# Nanobody substitutions against a nuclear transport factor 2 family protein

Target, a nuclear transport factor 2 family protein: MNTPTDTLNRYFSLSNTAGQNGQDFTELIKLFASEATITSGRGETAKGIDGIQDFFRTFFARNTELHHVWNTRRVDSTQYAVDWAVAGRSAAGKVFAITGTDTATLNADNRITSLLVEVH

Starting nanobody (VHH), numbered sequentially along the chain: ELQLVESGGGLVQAGGSLTVSCAASGFTFSSYVMGWSRQAPGKERELVAWISRGGRTDYEDTVKGRFTISRDNAKNTLYLQMNSLKPEDTAMYYCARLGYVPNGKIYWGQGTQVTVSG

The two are predicted to dock like this:
Amino acid sequence: MNTPTDTLNRYFSLSNTAGQNGQDFTELIKLFASEATITSGRGETAKGIDGIQDFFRTFFARNTELHHVWNTRRVDSTQYAVDWAVAGRSAAGKVFAITGTDTATLNADNRITSLLVEVH
Amino acid sequence: ELQLVESGGGLVQAGGSLTVSCAASGFTFSSYVMGWSRQAPGKERELVAWISRGGRTDYEDTVKGRFTISRDNAKNTLYLQMNSLKPEDTAMYYCARLGYVPNGKIYWGQGTQVTVSG
């Protein structure tokens, strides 16, 4: 039984593993509504399931290891904010640590319809 | 069998332009995210540009607006157009086949030298 927070917890948990596990990648994509959008901190917007798959395939192609911690807070009846930190390794081998805030809107089925990713 | 062969490097004056290219073979080129990395002496390798299977591009902040990555899937060729070159862009430039684990190891070519004088 899923809540909006359950969806977002799965999103960040799967973000740690979906680059190494094809089933986890499929489960990550299933968290999104069919016409969902992702707007990244780089200004690019991915739309629909095909665009979201391309977004994550590219994201995991350039980041070979990721370890998130996060806290979810409710903004209103459909909107949530998630403050996160990630330690990772780029495809070039560089180790990094960054923080950010995601703003997510979810539908009645607790699927993400809009995700804004802001890197600090 | 898998090969990534860069070419087009050279000496260029600051403010100039240069295109490097990468001929790929031994794998299904169109199925992979591709990228360019660079390494200057004494510095870590950094990924500076990447292009998705569907042709969406992105860049490290230090080159955004000056560099353009592109691919020609029919020719199995990756390109990097470098404009407004700076001495700081001096590096060995490597073509990279990116991909998530476990479906593929990351591969780099042997590199092509770009030297920006000025």
């Amino acid at each position: 039984m899923n809540t909006p927070t359950d969806t977002l917890n799965r999103y960040f948990s799967l973000s740690n593993t979906a680059g190494q596990n094809g089933q986890d990648f499929t489960e990550l994509i299933k968290l999104f509504a069919s016409e969902a959008t992702i707007t990244s901190g780089r200004g690019e917007t991915a739309k629909g399931i095909d665009g979201i798959q391309d977004f994550f395939r590219t994201f995991f192609a350039r980041n070979t290891e990721l370890h998130h911690v996060w806290n979810t807070r409710r903004v209103d009846s459909t909107q949530y904010a998630v403050d996160w930190a990630v330690a990772g390794r780029s495809a070039a081998g560089k180790v990094f640590a960054i923080t950010g805030t995601d703003t997510a809107t979810l539908n009645a089925d607790n699927r993400i319809t809009s995700l804004l990713v802001e890197v600090h | 069998e898998l090969q990534l062969v860069e070419s087009g490097g050279g000496l260029v004056q600051a403010g100039g332009s240069l295109t490097v290219s990468c001929a790929a073979s031994g794998f299904t080129f169109s199925s992979y995210v591709m990228g360019w990395s660079r390494q200057a002496p004494g510095k870590e390798r950094e990924l500076v540009a990447w292009i998705s299977r569907g042709g969406r591009t992105d860049y490290e902040d230090t080159v955004k607006g000056r560099f353009t990555i592109s691919r020609d899937n029919a020719k199995n060729t990756l390109y990097l157009q470098m404009n407004s070159l700076k001495p700081e862009d001096t590096a060995m430039y490597y073509c990279a086949r990116l991909g998530y684990v476990p479906n593929g190891k990351i591969y780099w070519g042997q590199g092509t030298q770009v030297t920006v004088s000025g």

All structures and effects described here were predicted rather than measured, and may not reflect real binding.

## S52A

The binder's S52, in CDR2, hydrogen-bonded to target D54 and rested against T58 on the same helix. Basically, S52A pushed predicted binding sharply downward, and the starting design remained the parent. No reliable pose emerged, possibly because alanine lacks the hydroxyl that engaged D54.

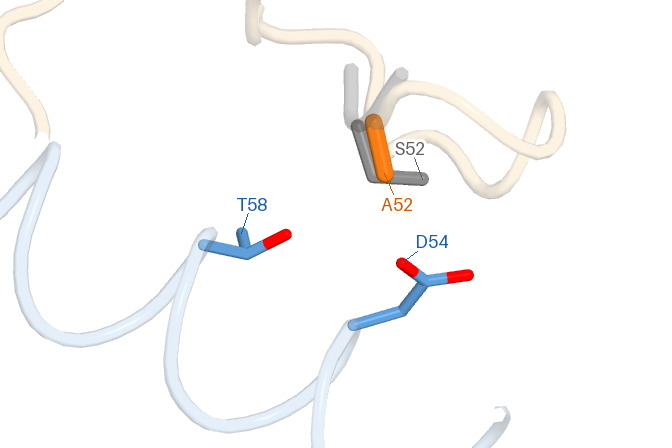
S52A beside target D54 and T58, with the old side chain in gray, the new one in orange and target residues in blue. These views use one predicted model apiece and draw its polar contacts as dashes; a bond that most other predictions lack is treated as absent in the text.

## P102G

In CDR3, the binder's P102 only grazed target G19 and Q20. With P102G, the binder's predicted hold on the target tightened, and this mutant became the parent. G102 formed a backbone-to-backbone hydrogen bond with target G19. Glycine has the amide hydrogen that proline lacks and allows more backbone conformations, either of which could have enabled the bond.

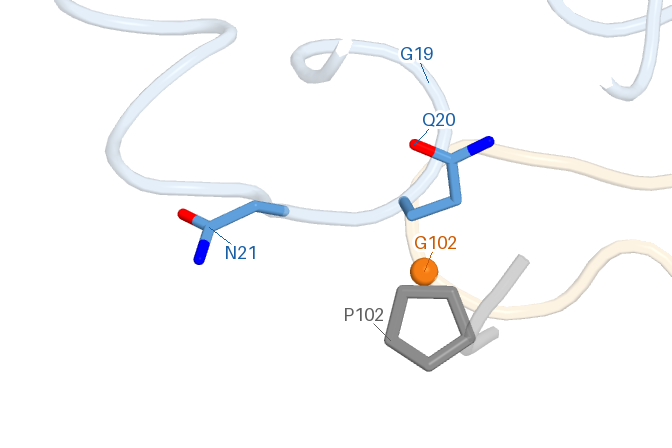
P102G with target G19, Q20 and N21.

## S52T

The binder was altered by S52T, adding a methyl group to the serine that contacted target D54 and T58. Its modelled grip was thereby greatly loosened, and S52 stayed. The mutant could not be placed with confidence. Since threonine keeps a hydroxyl, that group alone seemed insufficient, and the branch may have crowded or misdirected it.

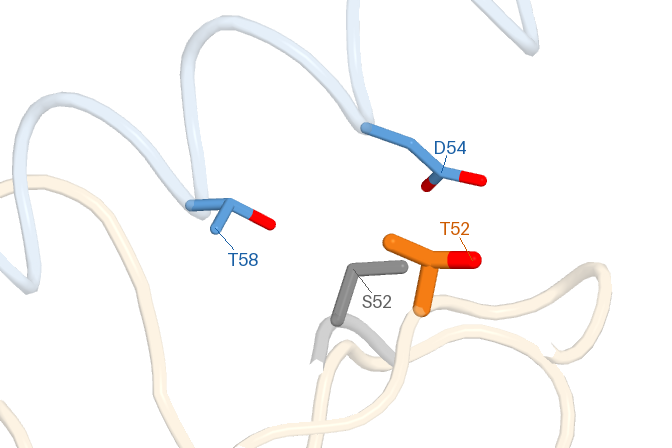
S52T with target D54 and T58.

## S52Y

S52Y put an aromatic ring in place of the same CDR2 serine, beside target D54 and T58. The substitution drove expected binding far below the parent's and was dropped. The binding mode was uncertain, but together the alanine, threonine and tyrosine mutants suggested a need for both small size and a hydrogen-bond donor.

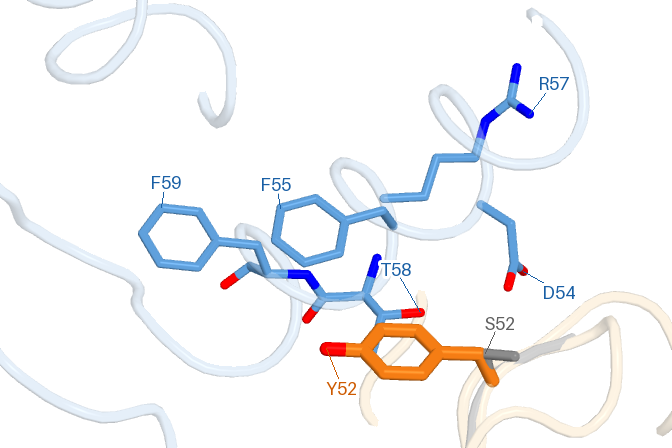
S52Y laid onto the parent's pose, near target D54, F55, R57, T58 and F59.

## W50Y

The binder's W50, in CDR2, lay against target R62. With W50Y, the computed hold on the target loosened greatly, so tryptophan was retained. No dependable complex was obtained. The broad indole probably covered the arginine side chain in a way that tyrosine's single ring could not.

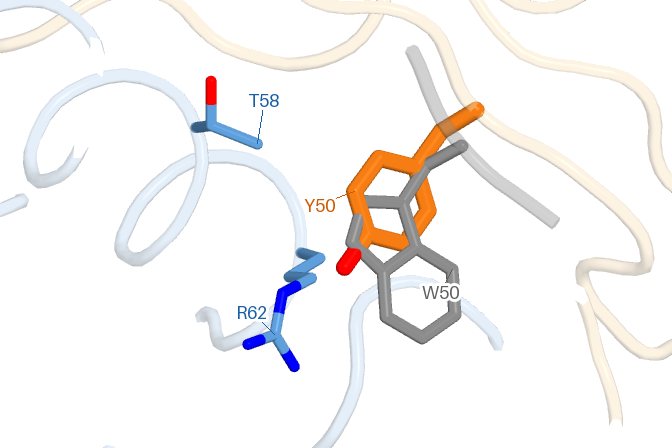
W50Y with target T58 and R62.

## L98V

L98V shortened the CDR3 leucine that sat against target A61. The binder's predicted grip was thereby much weakened, and the parent was kept. The mutant had no well-defined pose. Valine, though still hydrophobic, may have failed to reach the small alanine on the target helix.

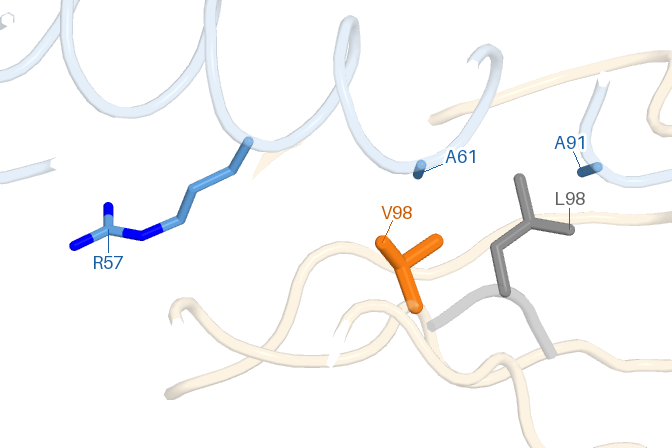
L98V with target R57, A61 and A91.

## I106F

The binder's I106, in CDR3, touched A91 in a target loop. Basically, I106F sent modelled binding steeply downward, and it was not carried forward.

F106 contacted target A91 and A92, binder K64 gained a hydrogen bond to the backbone of target R42, and binder L98 reached target R62. However, binder S52 and W108 lost their packing against target T58 and A92, respectively, and binder D58 came near the like-charged target E44. The bulky ring may have shifted the binder at a cost greater than the new contacts repaid.

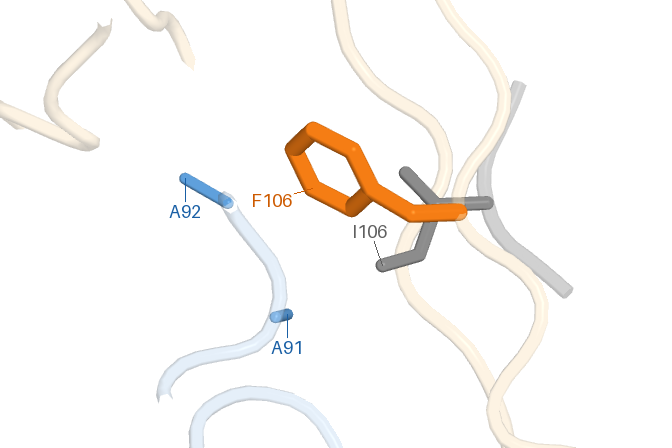
I106F with target A91 and A92.

## V101F

In the parent, CDR3 residue V101 leaned on F25 in a target helix. With V101F, the binder's predicted hold loosened, and valine stayed. F101 touched target G22 and R57 as well as F25, while binder D58 again approached target E44. The wider contact did not explain the decline, although charge repulsion or an awkward fit of the ring might have contributed.

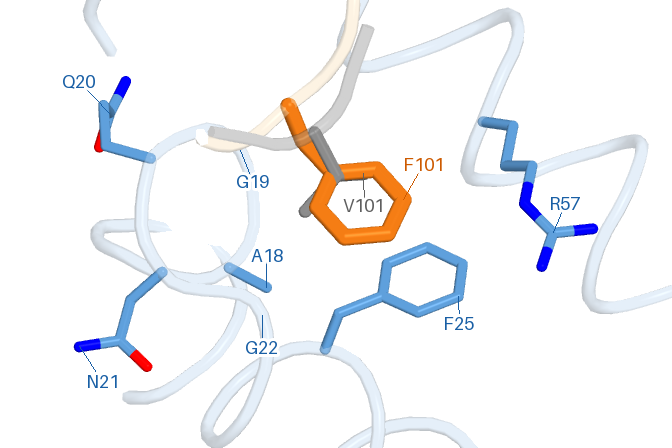
V101F with target residues including G22, F25 and R57.

## V101S

The binder was altered by V101S, making the side chain against target F25 small and polar. Its expected grip was thereby severely loosened, and the parent stood. No trustworthy pose was found. Serine presumably gave up a hydrophobic contact that phenylalanine had preserved, consistent with its heavier penalty.

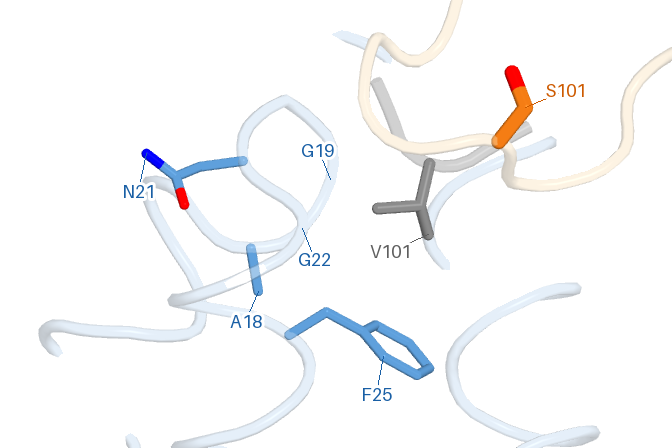
V101S with target A18, G19, N21, G22 and F25.

## R56Y

The binder's R56, in CDR2, formed a salt bridge with target D54 and lay against A46. R56Y pushed computed binding far downward and was discarded. Y56 only brushed target E44 and D54. The likely cause was the loss of a long, positively charged side chain facing this acidic patch.

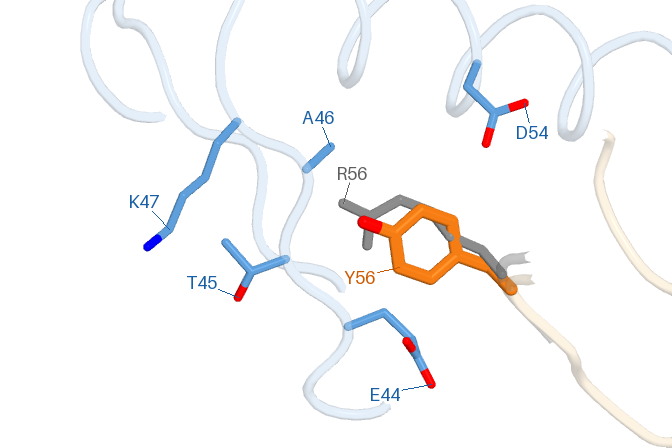
R56Y with target residues including E44, A46 and D54.

## G99I

CDR3 residue G99 made only marginal contact with target A61. With G99I, the binder's modelled hold slackened drastically, so glycine was kept. The mutant's placement was unreliable, and the contacts offered no clear cause. Isoleucine may have lacked room or disturbed a loop shape that depended on glycine.

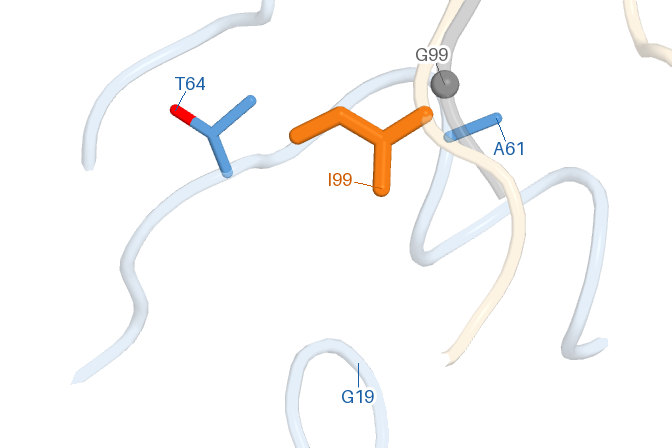
G99I with target G19, A61 and T64.

## D58E

D58E lengthened the acidic CDR2 side chain that formed a salt bridge with R42 in a target loop. The binder's predicted grip was thereby tightened, and the mutant, also carrying P102G, became the parent.

E58 packed against target R42 instead of forming the salt bridge. Binder D61 also lost its salt bridge to R42, and binder S52 its contact with target T58, but binder K64 no longer sat near the like-charged R42. Better packing and less repulsion may have outweighed the losses, though the contacts did not settle this.

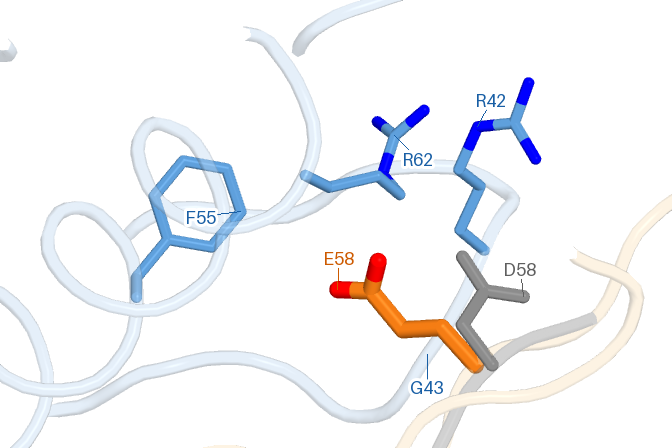
D58E with target R42, G43, F55 and R62.

## I106T

The binder's I106 still made a nonpolar contact with target A91. Basically, I106T pushed predicted binding upward, and it joined P102G+D58E in the parent. T106 hydrogen-bonded to the backbone of A91. Considering phenylalanine's result too, this target loop seemed better served by a compact polar partner than by hydrophobic bulk.

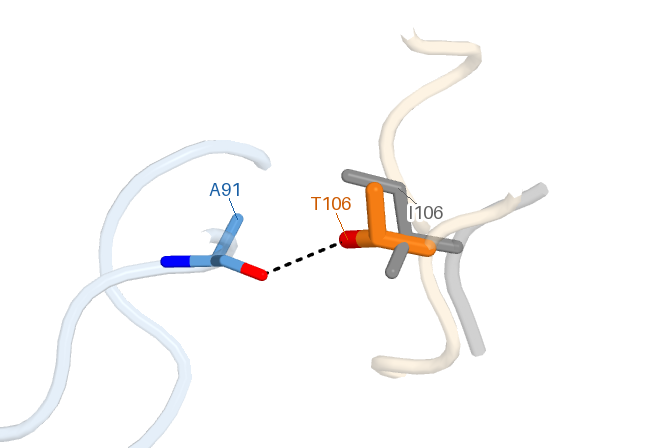
I106T with target A91.

## E58W

In this parent, binder E58 rested on target R42 and also formed a salt bridge with target R62. With E58W, the computed hold on the target became far looser, and glutamate remained. No convincing pose resulted. A large neutral ring was probably a poor replacement for a flexible acid beside two arginines.

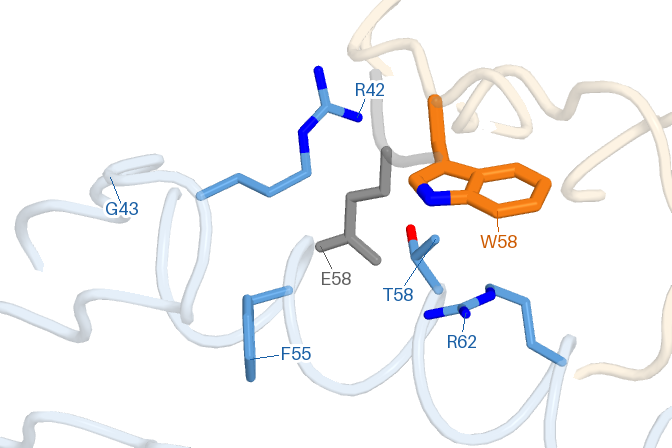
E58W with target residues including R42, F55 and R62.

## W50Q

The binder was altered by W50Q, removing the CDR2 indole that by then contacted both target R42 and R62. Its modelled grip was thereby greatly weakened, and W50 stayed. The mutant's position on the target was unresolved. As with tyrosine, the result suggested that the arginines favored tryptophan's wide aromatic face.

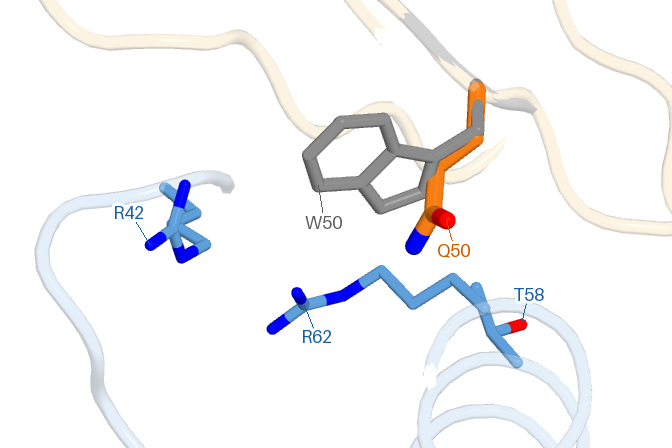
W50Q laid onto the parent's pose, near target R42, T58 and R62.

## L98I

The parent's L98, in CDR3, nestled against target A61 and R62. L98I pushed expected binding sharply downward and was not kept. It yielded no credible pose. Isoleucine matches leucine in size but, like valine, branches next to the backbone, so shape probably mattered more than volume.

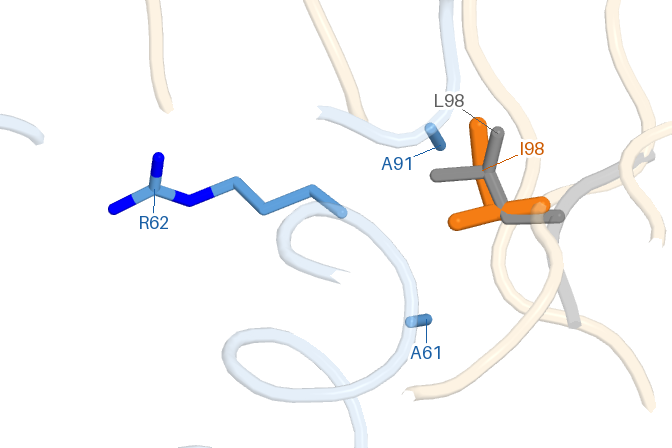
L98I laid onto the parent's pose, near target A61, R62 and A91.

## P102G+D58E+I106T

The best design combined P102G+D58E+I106T. It ranked far above the starting nanobody in predicted binding, and its interface was modelled with confidence.

Final sequence: ELQLVESGGGLVQAGGSLTVSCAASGFTFSSYVMGWSRQAPGKERELVAWISRGGRTEYEDTVKGRFTISRDNAKNTLYLQMNSLKPEDTAMYYCARLGYVGNGKTYWGQGTQVTVSG

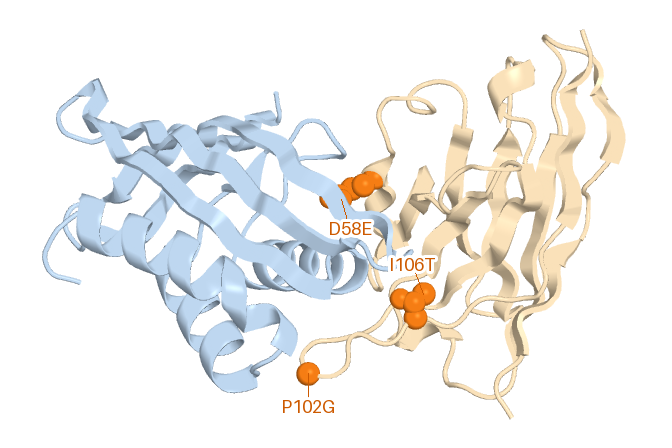
The final complex, with the target in pale blue, the binder in pale orange and the substitutions P102G+D58E+I106T as orange spheres.

## What the predictions favored

Along the target helix bearing D54, A61 and R62, the predictions favored a small hydroxyl side chain at binder position 52, a positive arginine at 56, a broad tryptophan at 50 and leucine at 98. Beside target R42 and R62, they preferred the longer acid, glutamate, at binder position 58. In CDR3, they favored a modest hydrophobic residue at 101 against target F25, and hydrogen bonds to the target backbone from glycine at 102 and threonine at 106.

They argued against new aromatic rings at binder positions 52, 56, 58, 101 and 106, and against branching next to the backbone at 52, 98 and 99. Smaller replacements for binder W50, S52 and V101 were also strongly disfavored.